A nanobody against galactonate dehydratase

The surface of galactonate dehydratase covered by this nanobody had two neighbouring parts: an exposed strand running beside a helix, and a patch of aromatic, leucine and proline side chains.

The target sequence: MKITKITTYRLPPRWMFLKIETDEGVVGWGEPVIEGRARTVEAAVHELGDYLIGQDPSRINDLWQVMYRAGFYRGGPILMSAIAGIDQALWDIKGKVLNAPVWQLMGGLVSRQN

The starting nanobody: QVQLQESGGGLVQPGGSLRLSCAASGFKIEDYNMSWVRQAPGEGREWVSYIFDEIGLTYYADSVKGRFTIARDNVKNTLYLLMDSLKSDDTAVYYCARDAGYERSLDGSHEMAVWGQGTQVTVSS

Here is the predicted structure of the unmutated complex.
């Protein structure tokens, strides 16, 4: 599975949503917004997107560490808002993948959860 | 061919009602953020309402909240705006729009926003 597309939506009144799409049709959503800074956070999302496109979305901790170290505004509210929204979208993808029937996963049979 | 066509505009008295329609072709409206946007003479565009099912949001601008209702018919692939209690300040060209967002993709492709040609709503006594 790899990330194929990242889309941001700036919506009234002050919403911003982030969509991450994959080559397997799984989509994840995040909300990378701080008040009054949506355009700047959007730009940061897409700068991080240069790295994220083509990556495996399941590697959430590794991707988080790379994004944090790539910081144009290292540790600042803009970078951290962008990372938080991306992280949320990656966890959304993981949640959807884990809800798929377990026998469909690569590597054979795994235990069912009741 | 992806297209949007608005209809249902016209001249109406203050306090009156209109229903705008937006027929879509070449895509399913249920898969996109769909919006009504208006532009009064000499003014910028105002997002009046949108419906974005993927994230479970329906929005109304404060200026129209309680008076306007956005709806869609997925069988007819048509977006609606029911306008009640119309005021002179509602006079504008109303556009139906499919929002593409700002996207970055593996192959460099992106979808474009799609706009209808607009329908005139005029509220005057």
């Amino acid at each position: 599975m790899k990330i194929t597309k990242i889309t941001t939506y700036r919506l009234p009144p002050r919403w911003m949503f982030l969509k991450i799409e994959t080559d397997e049709g799984v989509v994840g959503w995040g909300e990378p917004v701080i008040e009054g800074r949506a355009r700047t956070v959007e730009a940061a999302v897409h700068e991080l997107g240069d790295y994220l496109i083509g990556q495996d979305p399941s590697r959430i901790n590794d991707l988080w560490q790379v994004m944090y170290r790539a910081g144009f505004y290292r540790g600042g509210p803009i970078l951290m808002s962008a990372i938080a929204g991306i992280d949320q979208a990656l966890w959304d993808i993981k949640g959807k993948v884990l809800n798929a029937p377990v026998w469909q996963l690569m590597g054979g049979l795994v235990s069912r959860q009741n | 061919q992806v297209q949007l066509q608005e209809s249902g505009g016209g001249l109406v008295q203050p306090g009156g009602s209109l229903r705008l329609s937006c027929a879509a072709s070449g895509f399913k409206i249920e898969d996109y953020n769909m919006s009504w946007v208006r532009q009064a003479p000499g003014e910028g565009r105002e997002w009046v309402s949108y419906i974005f099912d993927e994230i479970g949001l329906t929005y109304y601008a404060d200026s129209v909240k309680g008076r306007f209702t956005i709806a869609r018919d997925n069988v007819k692939n048509t977006l609606y705006l029911l306008m009640d209690s119309l005021k002179s300040d509602d006079t504008a060209v109303y556009y139906c729009a499919r929002d593409a967002g700002y996207e970055r993709s593996l192959d460099g492709s992106h979808e474009m926003a799609v706009w209808g040609q607009g329908t005139q709503v005029t509220v005057s006594s």

Residues are numbered sequentially along each chain, without an antibody scheme. The binder's CDR3 lay along the strand, from target T4 to T8, while CDR2 covered target L11, P12, F17 and W29. Every structure and binding outcome here came from a computed prediction of the interface, and none was measured. Each round made one mutation in the best design so far, which I'll call the baseline.

Round 1 was L106->P, in CDR3. Put simply, it made the binder stick less tightly in the prediction. Leucine had rested against target T4 and I53 and shared a backbone hydrogen bond with T4. The variant could not be placed reliably, perhaps because proline lacks both an amide hydrogen and leucine's reach.

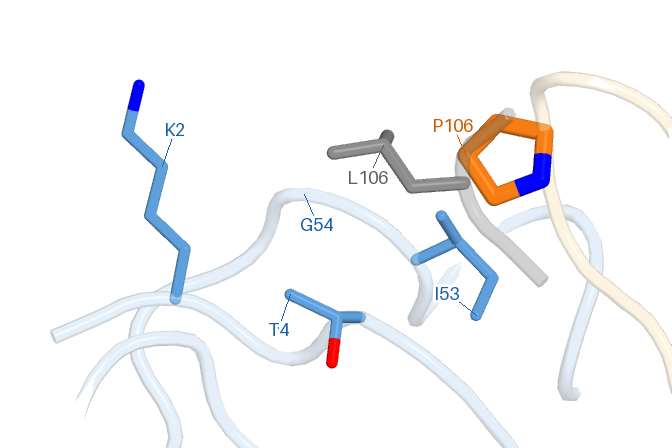
Binder L106->P, with the old side chain in gray, the new one in orange, and target K2, T4, I53 and G54 in blue. Here and below, any dashes link polar atoms that lie close in one sampled model; the description keeps to bonds found in a majority of the models.

In round 2, the R104->Y variant was predicted to be a worse binder than the baseline. Arginine had bridged strand and helix, pairing backbones with target I6, hydrogen bonding to the H46 backbone and forming a salt bridge with D50. Tyrosine cannot supply that charge, which may be why its binding geometry was uncertain.

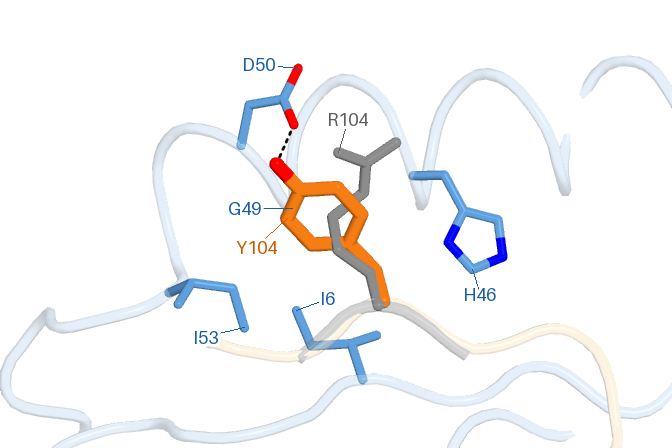
Binder R104->Y beside target I6, H46 and D50.

Compared with the baseline, round 3's I55->L showed essentially no change in predicted affinity. Both side chains at this CDR2 position lay against target F17 and W29, suggesting that either shape suited those rings. Isoleucine stayed.

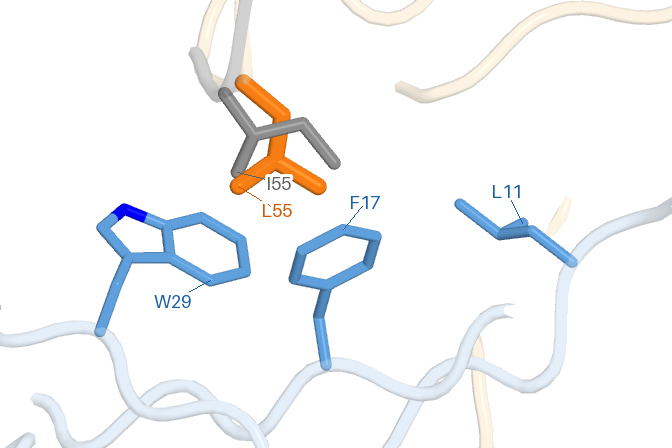
Binder I55->L beside target L11, F17 and W29.

Round 4, Y102->N in CDR3, loosened the modelled grip. Tyrosine had leaned on target E42 and H46, while its backbone hydrogen bonded to T8 and H46. No dependable complex emerged with asparagine, which was probably too short to cover the helix.

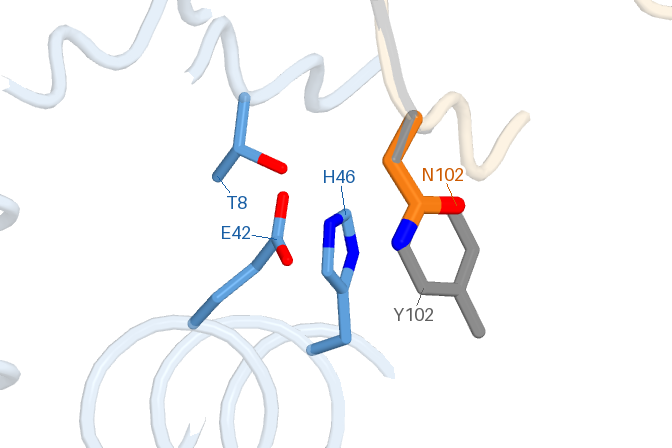
Binder Y102->N beside target T8, E42 and H46.

In round 5, the S105->L variant was a poorer predicted binder than the baseline. This CDR3 serine had touched target K5. Leucine's bulk may have disturbed the loop, but the variant's placement was too uncertain to tell.

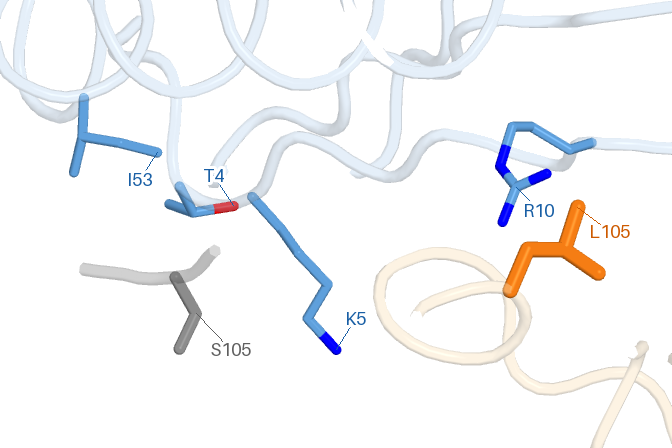
Binder S105->L, laid onto the earlier design's pose, with target T4, K5, R10 and I53.

Against the baseline, round 6's Y102->R showed a gain in predicted affinity. Arginine kept the backbone pairing with target T8 and the contacts with E42 and H46, although a second hydrogen bond to T8 dropped out. Binder R104 also settled against H46. A long, positive side chain plausibly suited the neighbourhood of acidic E42, though no salt bridge appeared there. This became the baseline.

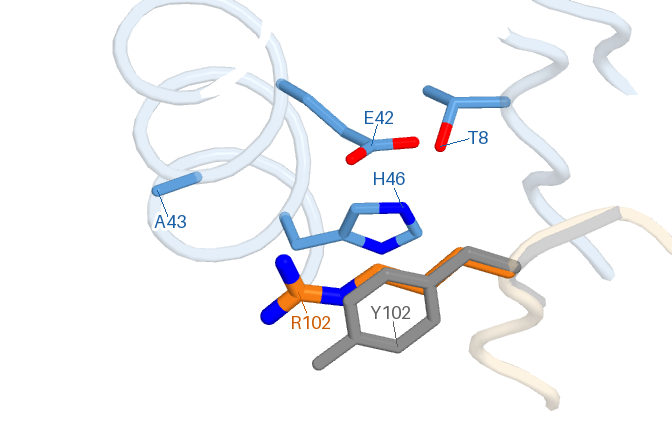
Binder Y102->R beside target T8, E42, A43 and H46.

Round 7, S105->D, was computed to make the binder stick far less tightly. Aspartate might have paired with target K5, but it left that residue and only grazed H46. Binder R102 gained a salt bridge to target E42, while R104 lost its hydrogen bond to H46 and its packing against H46 and D50. The damage seemed to spread to the neighbouring residue.

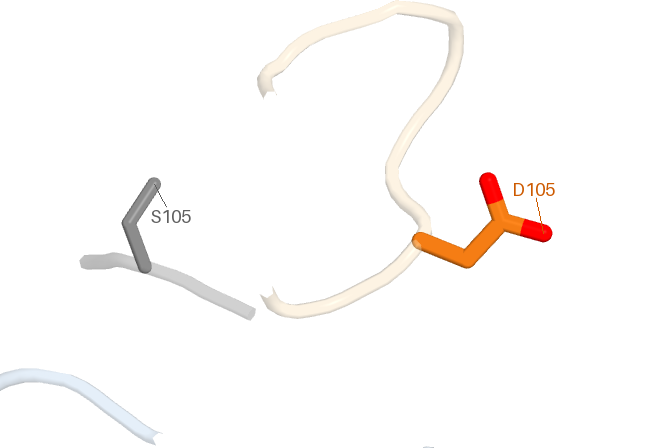
Binder S105->D, with the old binder laid onto the new pose.

In round 8, the A100->G variant was predicted to be a far worse binder than the baseline. This CDR3 alanine had only brushed target Y9, so its contacts did not explain why the variant lacked a convincing fit. Glycine may have made the loop too flexible.

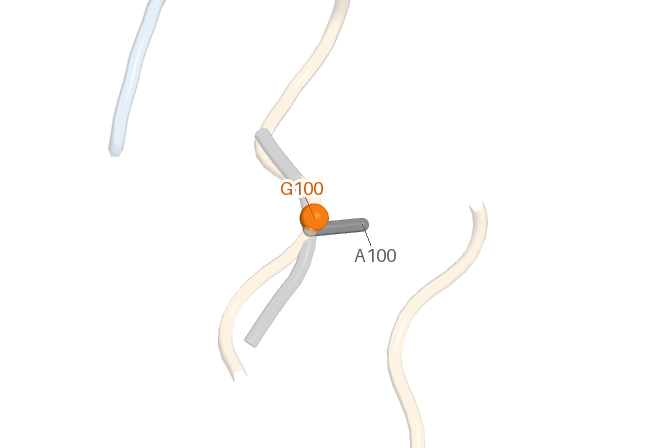
A close view of binder A100->G.

Relative to the baseline, round 9's G101->A showed a large loss of predicted affinity. Glycine had skimmed target T7, T8 and Y9, and alanine gave no trustworthy arrangement. Perhaps there was no room for a side chain, or CDR3 needed backbone angles that glycine adopts most easily.

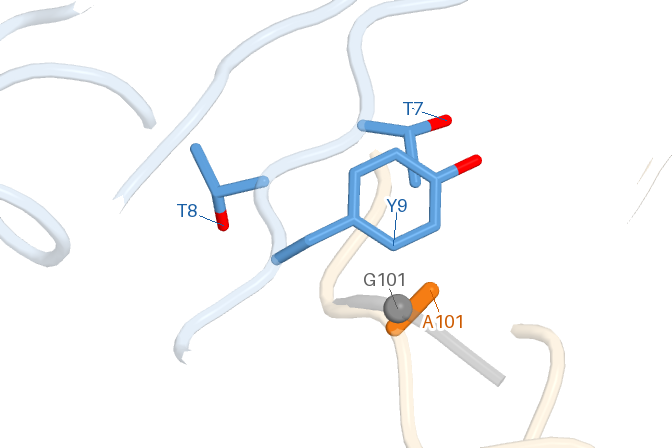
Binder G101->A beside target T7, T8 and Y9.

Round 10, E103->D in CDR3, tightened the predicted binding. Like glutamate, aspartate lay against target K5 and T7 and formed a salt bridge with K5. The differences were elsewhere: binder E111 gained its own salt bridge to K5, and the R102 backbone recovered the second hydrogen bond to T8. Shortening the acid by one carbon may have let the loop seat better. The baseline now carried R102 and D103.

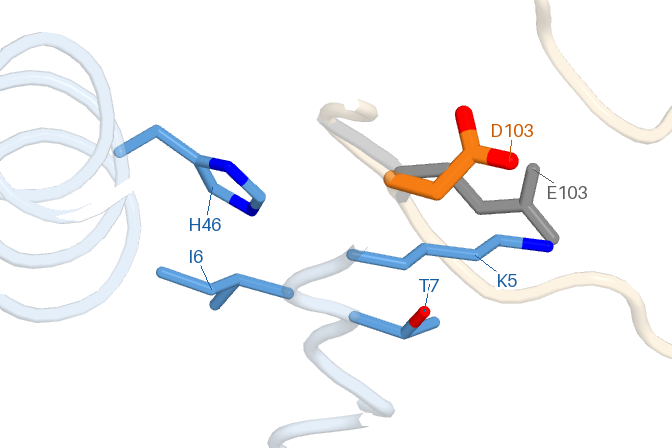
Binder E103->D beside target K5, I6, T7 and H46.

In round 11, the L106->A variant was a weaker modelled binder than the baseline. Alanine held the backbone bond and packing with target T4 but no longer reached I53, a likely cause. Binder L57, R104 and S105 also lost packing against target W15, D50 and K5, respectively. A new contact from binder W47 to target L11 and a salt bridge from R102 to target E42 did not compensate.

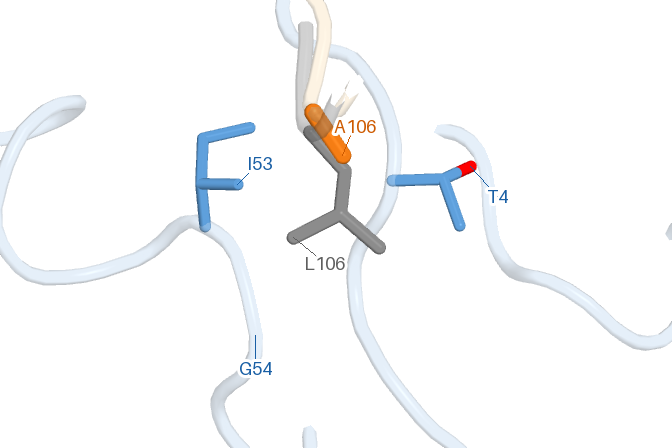
Binder L106->A beside target T4, I53 and G54.

Round 12 returned to I55->L, and predicted affinity was about level with the current baseline. Leucine again took over isoleucine's contacts with target F17 and W29, while binder L57 slipped off target W15 at little apparent cost. The mutation was not kept.

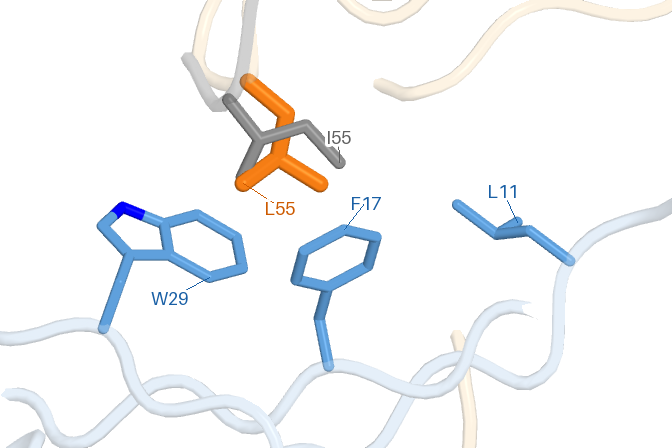
Binder I55->L with target L11, F17 and W29.

Round 13 retried S105->D, now alongside D103, and it made the modelled hold much weaker. Serine's contact with target K5 gave way to no consistent contact at all. Binder E54 lost its salt bridge to target K19, and R102 its packing against the helix, suggesting a disturbance across the interface.

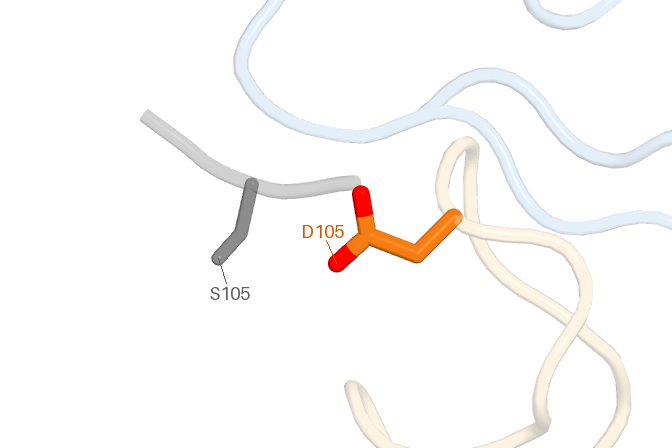
Binder S105->D, with the earlier binder placed on the new pose.

In round 14, the Y50->L variant in CDR2 was a far poorer predicted binder than the baseline. Tyrosine had covered target L11 and P12 and hydrogen bonded to the P12 backbone, whereas leucine retained only L11. Binder F52 traded target Y9 and L11 for F17, and E54 lost its bridge to K19, although binder N33 and W47 picked up Y9 and L11, respectively. The ring and its hydroxyl probably helped hold this side in register.

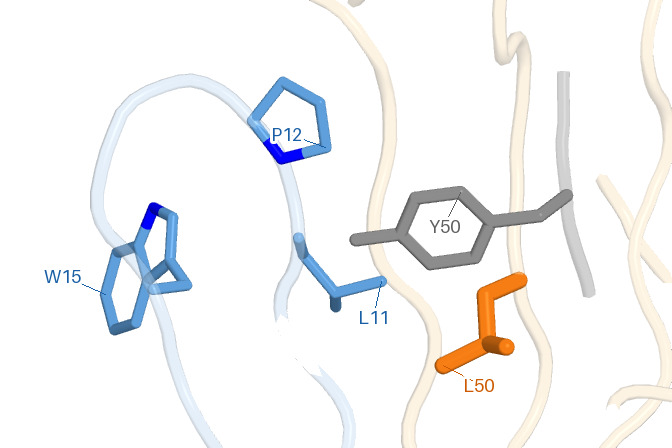
Binder Y50->L beside target L11, P12 and W15.

Compared with the baseline, round 15's G101->K showed a steep fall in computed affinity. Glycine's light touch on target T7 through Y9 was replaced by an unreliable placement. As with alanine, adding a side chain seemed incompatible with the loop's path along the strand.

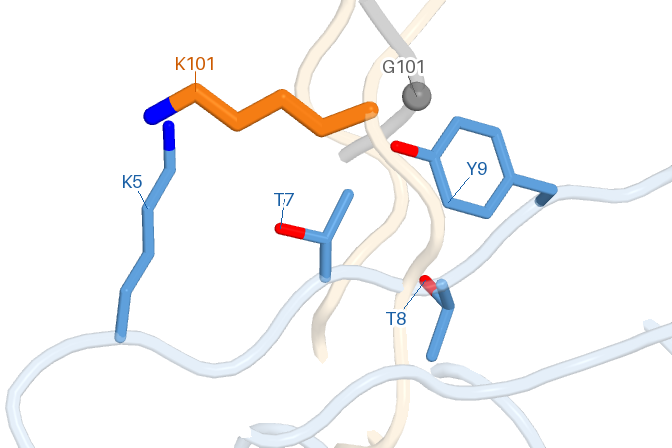
Binder G101->K, laid onto the earlier design's pose, with target K5, T7, T8 and Y9.

Round 16 revisited G101->A, which was predicted to make the binder stick much less tightly. Once more, no credible complex formed without the glycine next to target T7, T8 and Y9. Having D103 evidently did not make even a methyl group acceptable.

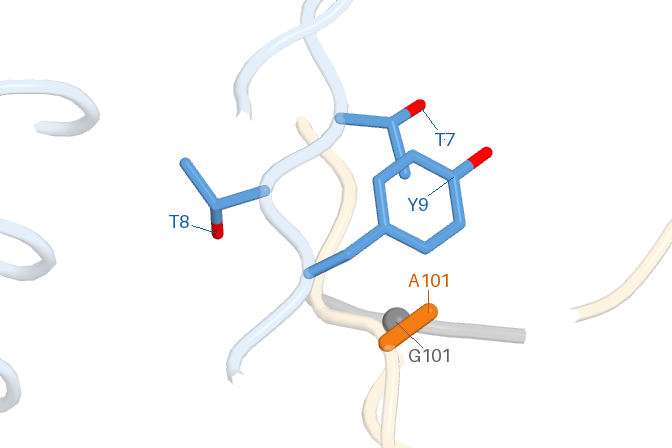
Binder G101->A with target T7, T8 and Y9.

In round 17, the L106->V variant was computed to be a far worse binder than the baseline. Valine kept leucine's backbone bond to target T4 and still touched T4 and I53, so the contacts did not explain the result. Branching next to the backbone may have fitted poorly.

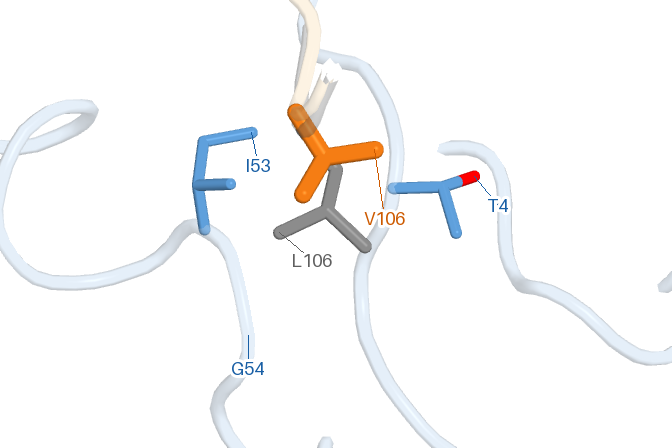
Binder L106->V beside target T4, I53 and G54.

Against the baseline, round 18's R104->Y showed a large loss of predicted affinity. Arginine had stretched across target H46, G49, D50 and I53 while keeping its hydrogen bonds and the D50 salt bridge. Tyrosine again left the complex ill defined, presumably because a rigid, neutral ring could not replace that network.

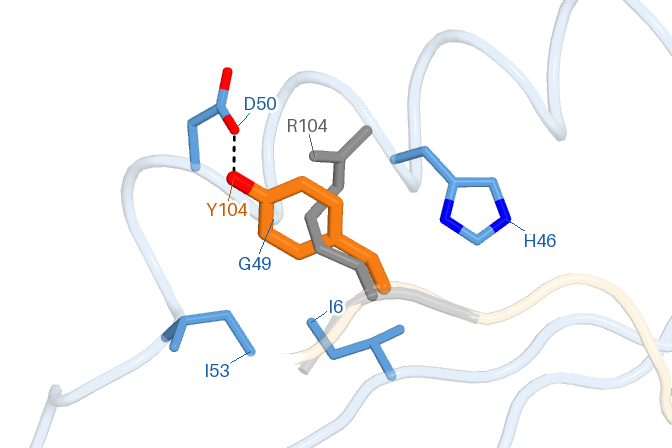
Binder R104->Y beside target I6, H46, G49, D50 and I53.

The best design overall came from round 10 and carried Y102->R and E103->D. It was predicted to bind far better than the start, with moderate confidence in its modelled interface.

Its sequence: QVQLQESGGGLVQPGGSLRLSCAASGFKIEDYNMSWVRQAPGEGREWVSYIFDEIGLTYYADSVKGRFTIARDNVKNTLYLLMDSLKSDDTAVYYCARDAGRDRSLDGSHEMAVWGQGTQVTVSS

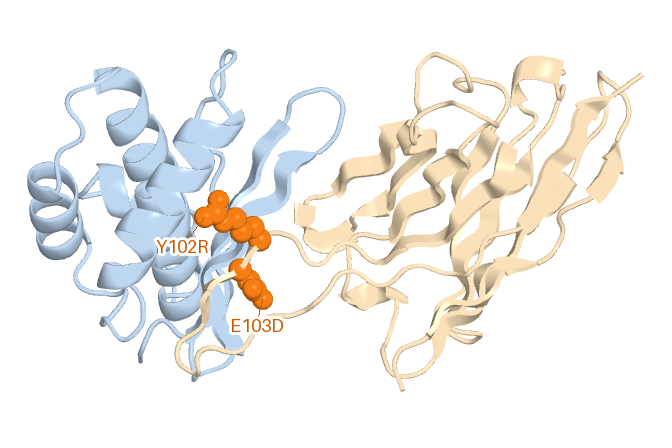
The whole final complex, with the target in pale blue, the binder in pale orange, and binder R102 and D103 as orange spheres.

So what did this target want from a binder? The predictions favored a CDR3 whose backbone paired with target T8, I6 and T4 through positions 102, 104 and 106. On that frame they favored arginine at 102 against target E42 and H46, a short acid at 103 sharing target K5 with binder E111, arginine at 104 for target D50, and leucine at 106 against target I53. In CDR2 they favored tyrosine at 50 over target L11 and P12, and accepted either isoleucine or leucine at 55 against F17 and W29.

The predictions argued against leucine at binder position 50, asparagine at 102, tyrosine at 104, and proline or a shorter side chain at 106. They also favored leaving the small residues alone: alanine at 100, glycine at 101, and serine rather than a bulky or acidic residue at 105. Those three touched the target only lightly, yet every substitution tried there lowered predicted binding.